# Side-chain recognition between a minibinder and a SUI1 homolog

The target is a homolog of the protein translation factor SUI1, or possibly one domain of it.

Target sequence: MDLQDQLKNLFPDHEPETPEPTAAEKSDIWLQDDPIICKYEKRKGKPITILEGYNGAESDFKKLAKELKTKLSVGGSFKNGQIIIQGDYRDRIMTLLKEKGFSVKRVGG

Starting binder, an 83-residue miniprotein: SPMENLVRLRFPYTDENGNTYRVSVQIIAYKSSYKERIAQAALILMAHVNAAKTKKEAERLAEEFRRFMSDYGSVTIHMERIN

Folding the sequences together gives this model.
């Protein structure tokens, strides 16, 4: 029995027509069980927020970095599996990550 | 909360050339009433993918699943070479 037949058995009213999902309903970023680690550091007197500990695809974490930089209108980079955000944005970033469904752990500060 | 409607599954797949991939399946159900059937659907996909001989066949199965399940949830499927 092929995949399509088995899926139809689970969803017997399924229509072959698929509407396009809205952007708000689409998720391209893997939600992991382990918390994302949110750290604070000062480098040469300047505050930075660091996100690490993501065990999904690197491309997903890079998408998250871009989204955060856009939403916060801040500079930042992606390096060595870490998202680095200029400024102390821990509270705002933790709120955004939790809204997306991530567990988050605050470390330092 | 997306976590209340989350269904996810992660499993290894090895093609007939010995290449191993980590397959990650995530569906955020549009309705809580879909969750149980979505979980069963994800297990069915895993069985089909593990029977696939080539990565291309596994990818076709994943795309077929994604299209079907898009009526019931937001679907993310990743297949990453791990060896």
């Amino acid at each position: 029995m092929d995949l399509q037949d088995q899926l139809k058995n689970l969803f017997p009213d399924h229509e072959p027509e698929t509407p396009e999902p809205t952007a708000a309903e689409k998720s391209d970023i893997w939600l992991q069980d382990d918390p994302i680690i949110c750290k604070y550091e000062k480098r040469k007197g300047k505050p930075i927020t660091i996100l690490e500990g993501y065990n999904g695809a690197e491309s997903d974490f890079k998408k998250l970095a871009k989204e955060l930089k856009t939403k916060l209108s801040v500079g930042g980079s992606f390096k060595n599996g870490q998202i680095i955000i200029q400024g102390d944005y821990r509270d705002r970033i933790m709120t955004l990550l939790k809204e997306k469904g991530f567990s988050v752990k605050r470390v330092g500060g | 909360s997306p976590m209340e409607n989350l269904v996810r599954l992660r499993f290894p797949y090895t093609d007939e050339n010995g290449n191993t991939y980590r397959v990650s399946v995530q569906i955020i159900a549009y309705k809580s009433s879909y969750k149980e059937r979505i979980a069963q659907a994800a297990l069915i996909l895993m069985a089909h993918v593990n029977a696939a001989k080539t990565k291309k066949e596994a990818e076709r199965l994943a795309e077929e699943f994604r299209r079907f399940m898009s009526d019931y949830g937001s679907v993310t499927i990743h297949m990453e070479r791990i060896n």

The site has two main parts. The target's N-terminal helix and the following loop present Leu3, Leu7, Leu10 and Phe11 to the binder's helices. The target loop around Trp30, along with the region near Ala57, faces the binder's strands.

All structures and effects on binding described here come from computation rather than experiment. Each variant is made from the incumbent, the best design so far, and compared with it.

## H78R

Binder His78, on strand 3, rests against target Ala57 and Asp60 and hydrogen-bonds to the latter. With H78R, the binder is predicted to hold the target about as tightly as the incumbent. Arginine forms a salt bridge with Asp60 but lies near target Lys63, and binder Thr76 loses contact with target Asp28. Gains and costs may cancel.

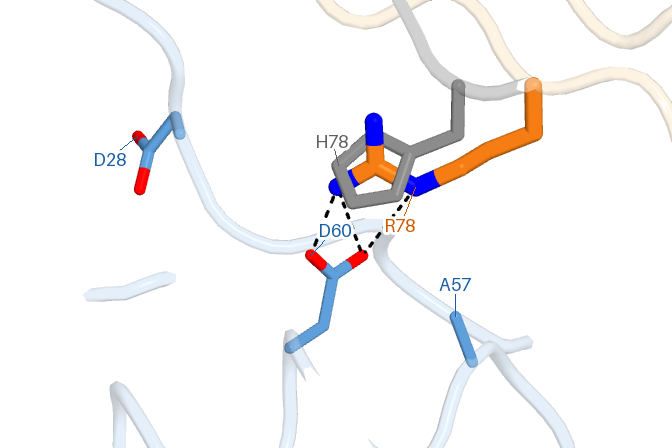
H78R beside target Asp28, Ala57 and Asp60, with the old side chain gray, the new one orange and target residues blue. In every panel, a dashed line is a polar contact in that particular model; only those that persist from model to model count as bonds in the text.

## M3R

Binder Met3 lies in a loop against target Gly101. Carrying M3R, the binder shows improved predicted binding. Arginine makes a salt bridge with target Asp33 and hydrogen-bonds to the backbone of Gln32 and Gly101. Its guanidinium group probably exploits polar partners that methionine cannot. M3R is carried forward.

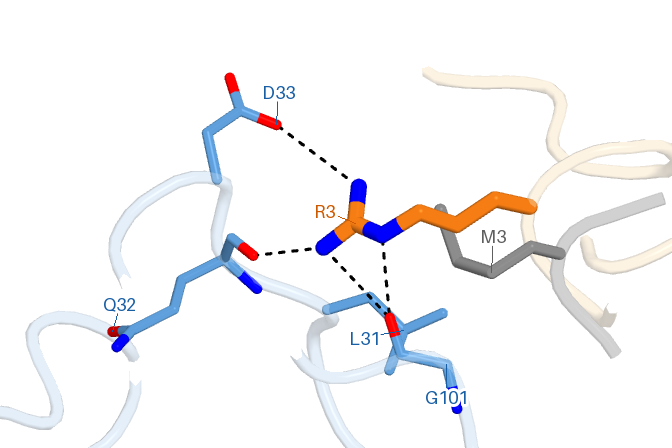
M3R with target Leu31, Gln32, Asp33 and Gly101.

## Q40K

Binder Gln40, in helix 1, leans on target Leu10. In the model, Q40K makes little difference to binding. Lysine keeps the contact, plausibly because both side chains offer a methylene stretch, while binder Arg37 loses its hydrogen bond to the Leu10 backbone. The incumbent stays.

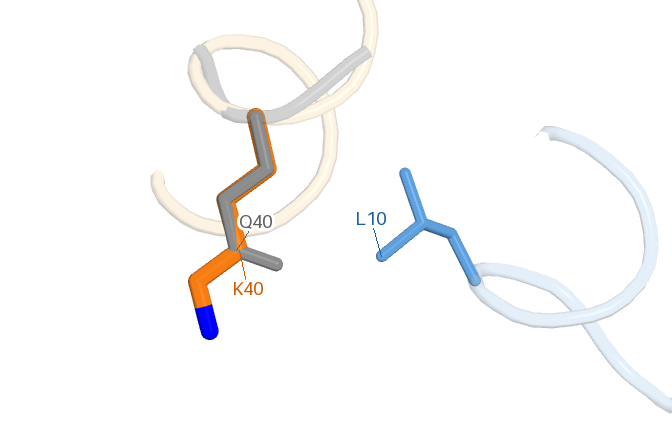
Q40K with target Leu10.

## L61M and F68Y

In binder helix 2, Leu61 touches target Leu3, and Phe68 lies against target Leu7, Lys8, Phe11 and His14. The double mutant should bind about as avidly as the incumbent. Met61 only grazes Leu3, and Tyr68 retains just Leu7 and Lys8, while binder Tyr30 picks up target Pro21. The pair is tolerated but not kept.

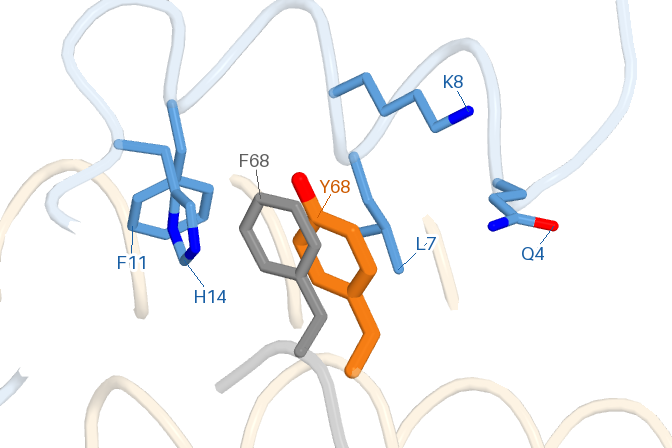
F68Y with target Gln4, Leu7, Lys8, Phe11 and His14.

## R3L and R8P

Binder Arg3 and Arg8 both form salt bridges with target Asp33. Arg8, on strand 1, also contacts target Trp30 and hydrogen-bonds to the Leu31 backbone. According to the prediction, the R3L/R8P variant binds worse than the incumbent.

Leu3 of the binder merely brushes target Leu31 and Gly101, Pro8 makes no lasting contact, and binder Gln26 loses its hydrogen bond to the target Ile29 backbone. Leaving Asp33 without either partner is a likely cost, and proline may also distort the strand. The two effects cannot be separated, and both arginines stay.

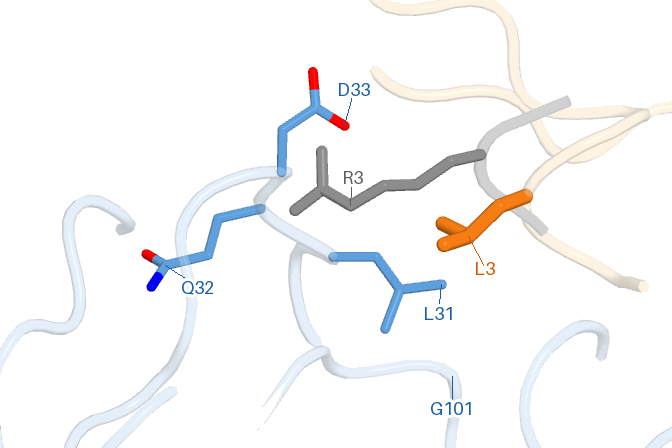
R3L with target Leu31, Gln32, Asp33 and Gly101.

## I44V

Binder Ile44, in helix 1, meets target Gln6 and Leu10. The I44V binder is computed to be about as tight as the incumbent. The shorter valine reaches only Gln6, suggesting that the Leu10 contact contributes little here. The incumbent is unchanged.

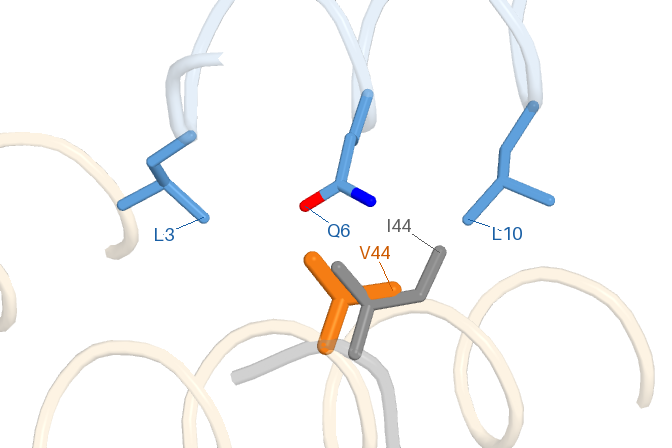
I44V with target Leu3, Gln6 and Leu10.

## S24Y and I44V

This variant repeats I44V, at the residue touching target Gln6 and Leu10, and replaces binder Ser24, which meets target Trp30 from strand 2. With both substitutions, predicted binding improves.

Tyr24 spans target Trp30, Gly56 and Ala57, while Val44 again touches only Gln6. Nearby, binder Leu6 gains contact with target Leu31, and binder Arg10 hydrogen-bonds to the target Asn55 backbone. Since I44V alone has little effect, tyrosine is the probable source of the gain, its ring covering surface beyond serine's reach. Both substitutions are carried forward.

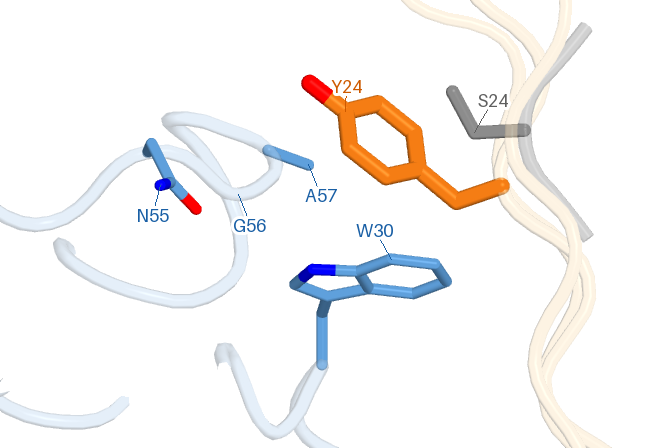
S24Y with target Trp30, Asn55, Gly56 and Ala57.

## E64S

Binder Glu64, in helix 2, contacts target Leu3 and hydrogen-bonds to the Gln4 backbone. E64S leaves modelled binding essentially as it was. Serine gives up Leu3 but hydrogen-bonds to Gln4 through both its backbone and its side chain, so a long acidic residue appears unnecessary. The substitution is not kept.

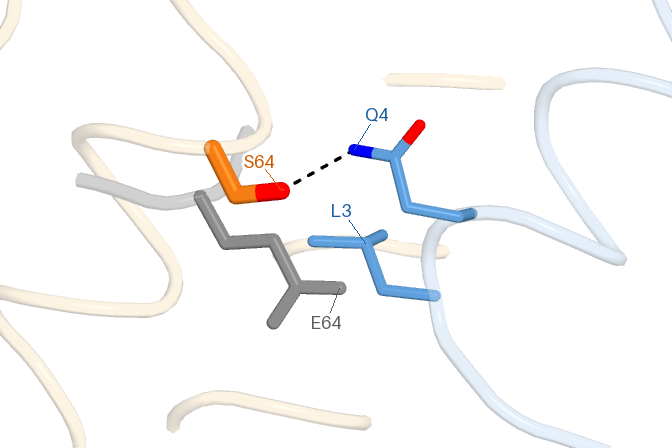
E64S with target Leu3 and Gln4.

## K31N

Binder Lys31 sits in a loop with no persistent target contact. The K31N mutant should bind much as the incumbent does. Asparagine likewise stays clear of the target, consistent with a position outside the interface. Lys31 remains.

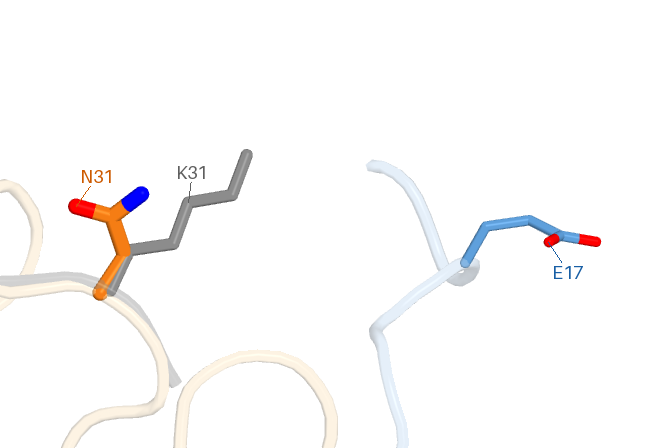
K31N with target Glu17.

## Y72S

Binder Tyr72, in helix 2, lies against target Phe11 and His14. The prediction has Y72S binding no differently overall. Serine scarcely reaches Phe11; elsewhere, binder Tyr24 gains a hydrogen bond to the target Ala57 backbone and binder His78 loses its packing. The ring seems dispensable, perhaps because binder Phe68 touches the same target residues. The incumbent stands.

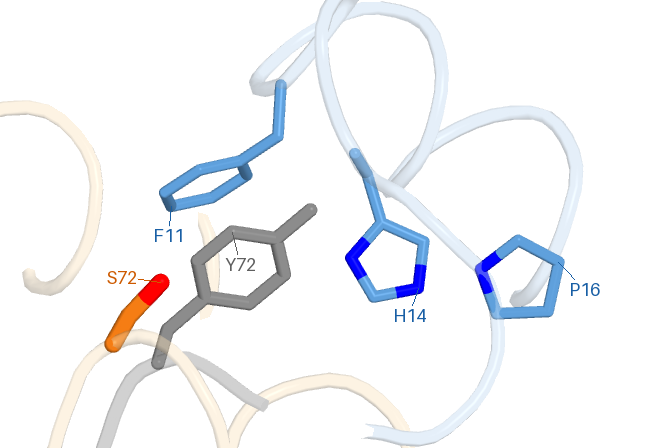
Y72S with target Phe11, His14 and Pro16.

## R37K

Binder Arg37, in helix 1, touches target Phe11. The R37K binder is expected to be about as tight as the incumbent. Lysine preserves that contact and hydrogen-bonds to the target Leu10 backbone, as arginine does in the starting design. Either long, basic side chain appears to serve, and Arg37 stays.

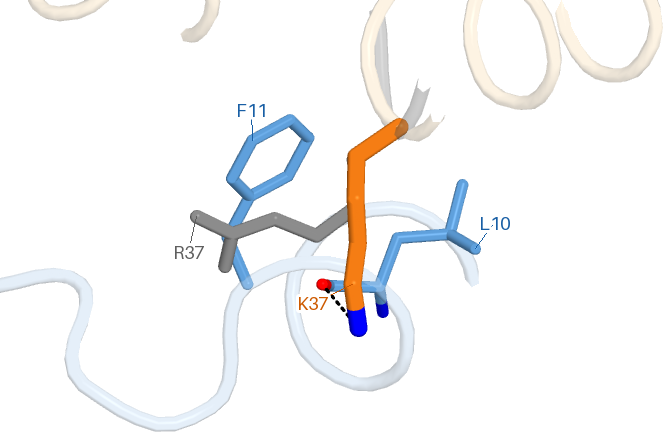
R37K with target Leu10 and Phe11.

## R3N

Binder Arg3 links target Asp33 with the backbone of Gln32 and Gly101. Carrying R3N, the binder is impaired in predicted binding. Asparagine keeps only the hydrogen bond to Gly101, and neighboring binder Pro2 loses contact with that residue. Together with the methionine comparison, this suggests that the position needs reach combined with positive charge. Arg3 is retained.

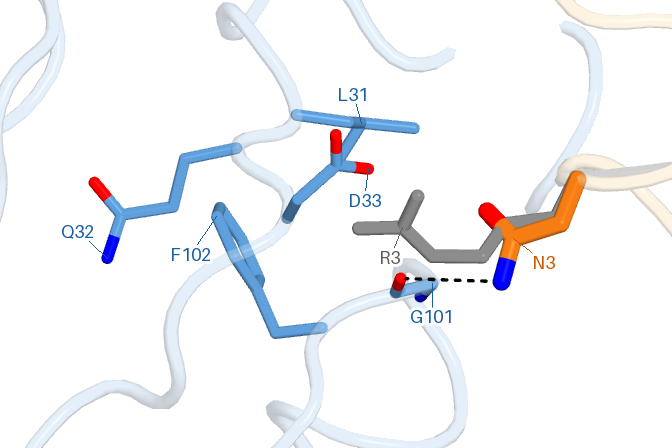
R3N with target Leu31, Gln32, Asp33, Gly101 and Phe102.

## L45E

Binder Leu45, in helix 1, makes only glancing contact with target Leu3. L45E makes the modelled binding worse. Glutamate touches target Leu7, while binder His48 loses contact with target Asp2. A carboxylate beside the target's leucines probably pays a desolvation cost, and losing leucine may also disturb the binder's own packing. Leu45 stays.

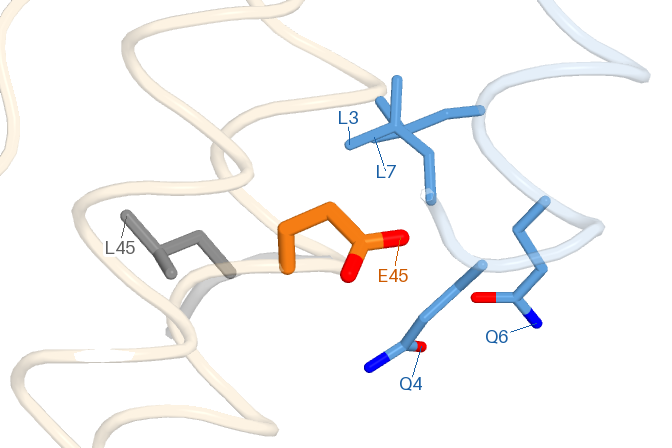
L45E with target Leu3, Gln4, Gln6 and Leu7.

## Y30S and Y72T

Binder Tyr30, in a loop, rests on target Thr18, Pro19 and Pro21, while binder Tyr72 meets target Phe11 and His14. The double mutant should bind about as well as the incumbent. Ser30 makes no stable contact, and Thr72 keeps only Phe11. New hydrogen bonds, including one from the binder Phe68 backbone to His14, may compensate. Neither ring looks essential, but the pair is not adopted.

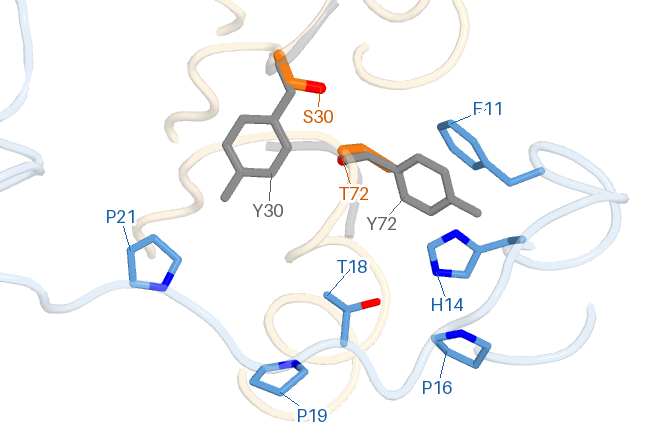
Y72T and Y30S with target Phe11, His14, Pro16, Thr18, Pro19 and Pro21.

## E64Y

Binder Glu64, which contacts target Leu3 and the Gln4 backbone, now becomes aromatic. According to the prediction, E64Y binds about as well as the incumbent. Tyrosine lies across target Leu3, Gln4 and Leu7 but lacks the hydrogen bond. With glutamate, serine and tyrosine performing alike, the position seems permissive. Glu64 remains.

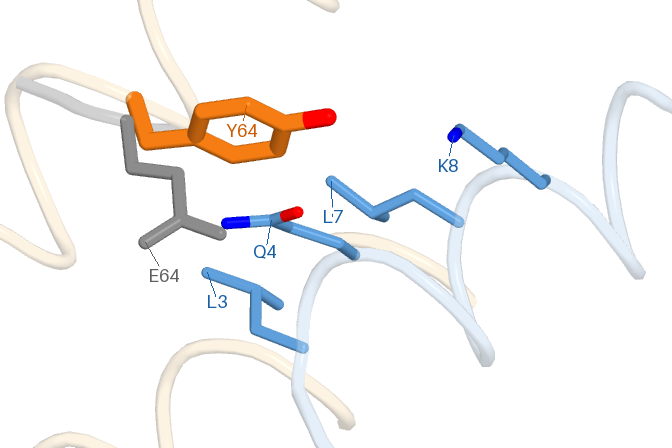
E64Y with target Leu3, Gln4, Leu7 and Lys8.

## H78R with M3R, S24Y and I44V present

Binder His78 still contacts target Ala57 and hydrogen-bonds to Asp60. In this background, H78R yields a binder predicted to be tighter than the incumbent.

Arginine now forms salt bridges with both target Asp28 and Asp60, hydrogen-bonds to the Asp28 backbone and packs against Ala57. Binder Thr76 also gains a hydrogen bond to Asp28. Target Lys63 is still close, but engaging Asp28, which the earlier H78R variant does not do, plausibly outweighs the repulsion. Binder Tyr24, which also touches Ala57, may help set this geometry, though no variant isolates that role. H78R is carried forward.

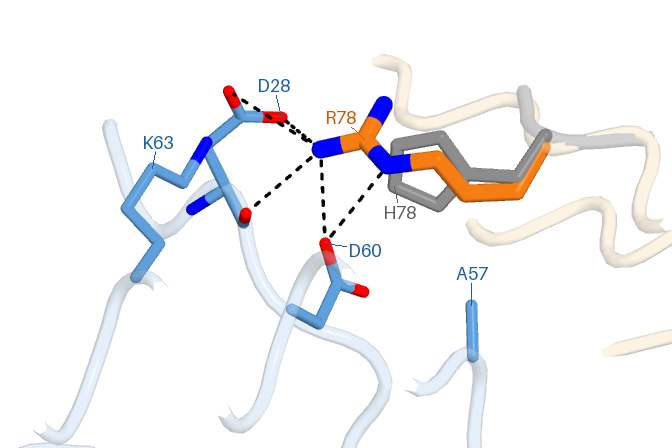
H78R with target Asp28, Ala57, Asp60 and Lys63.

## Y24S

Y24S restores the original serine in place of binder Tyr24, which covers target Trp30, Gly56 and Ala57. Carrying it, the binder is severely impaired in predicted binding. Serine touches only Trp30. Binder Arg78 also loses Ala57, and binder Glu80 loses its hydrogen bond to the target Glu58 backbone. This reversal isolates the tyrosine's contribution and suggests that it also supports the contacts of strand 3. Tyr24 is retained.

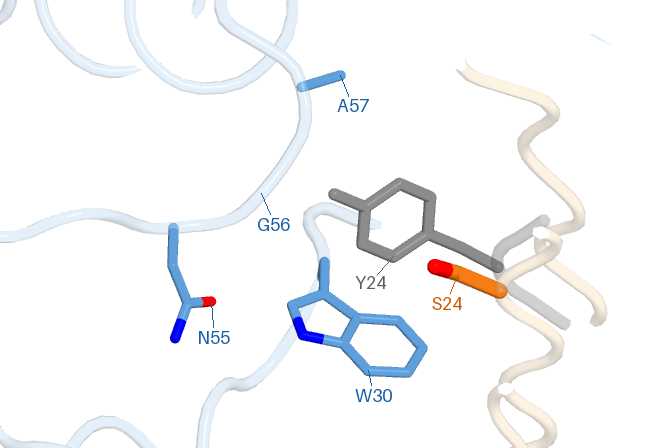
Y24S with target Trp30, Asn55, Gly56 and Ala57.

## P2I

Binder Pro2, in the N-terminal loop, touches target Gly101. P2I has little effect on computed binding. Isoleucine skims target Leu31, Glu99, Lys100 and Gly101, apparently without settling firmly against any of them. Pro2 stays.

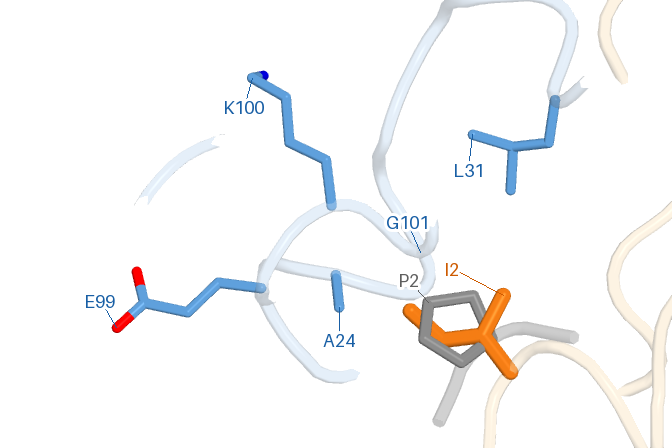
P2I with target Ala24, Leu31, Glu99, Lys100 and Gly101.

## The resulting design

The best design overall carries M3R, S24Y, I44V and H78R. It is predicted to bind far better than the starting design, and its interface is modelled with confidence.

Final sequence: SPRENLVRLRFPYTDENGNTYRVYVQIIAYKSSYKERIAQAALVLMAHVNAAKTKKEAERLAEEFRRFMSDYGSVTIRMERIN

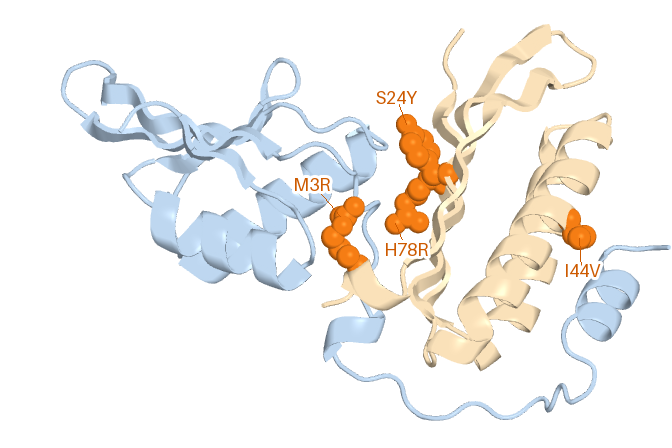
The final complex, with the target pale blue, the binder pale orange and side chains that differ from the start as orange spheres.

## What the target asks of a binder

The predictions favor a large aromatic side chain at binder position 24, where tyrosine covers target Trp30, Gly56 and Ala57. They also favor arginines that reach the target's aspartates: position 3 for Asp33, and position 78 for Asp28 and Asp60, the latter helping only when other substitutions are present. Binder Arg8 and Gln26 hydrogen-bond to the backbone flanking target Trp30, although neither is tested alone.

Against the target's N-terminal helix and the following loop, the models retain a nonpolar face that includes binder Leu61, Phe65, Phe68 and Met69. The substitutions tried at binder positions 2, 30, 31, 37, 40, 44, 64 and 72 are tolerated without clear benefit of their own.

The predictions disfavor shrinking binder residue 24 to serine, placing an uncharged residue at position 3, removing both arginines from target Asp33, and introducing an acidic side chain at binder position 45, beside the target's leucines.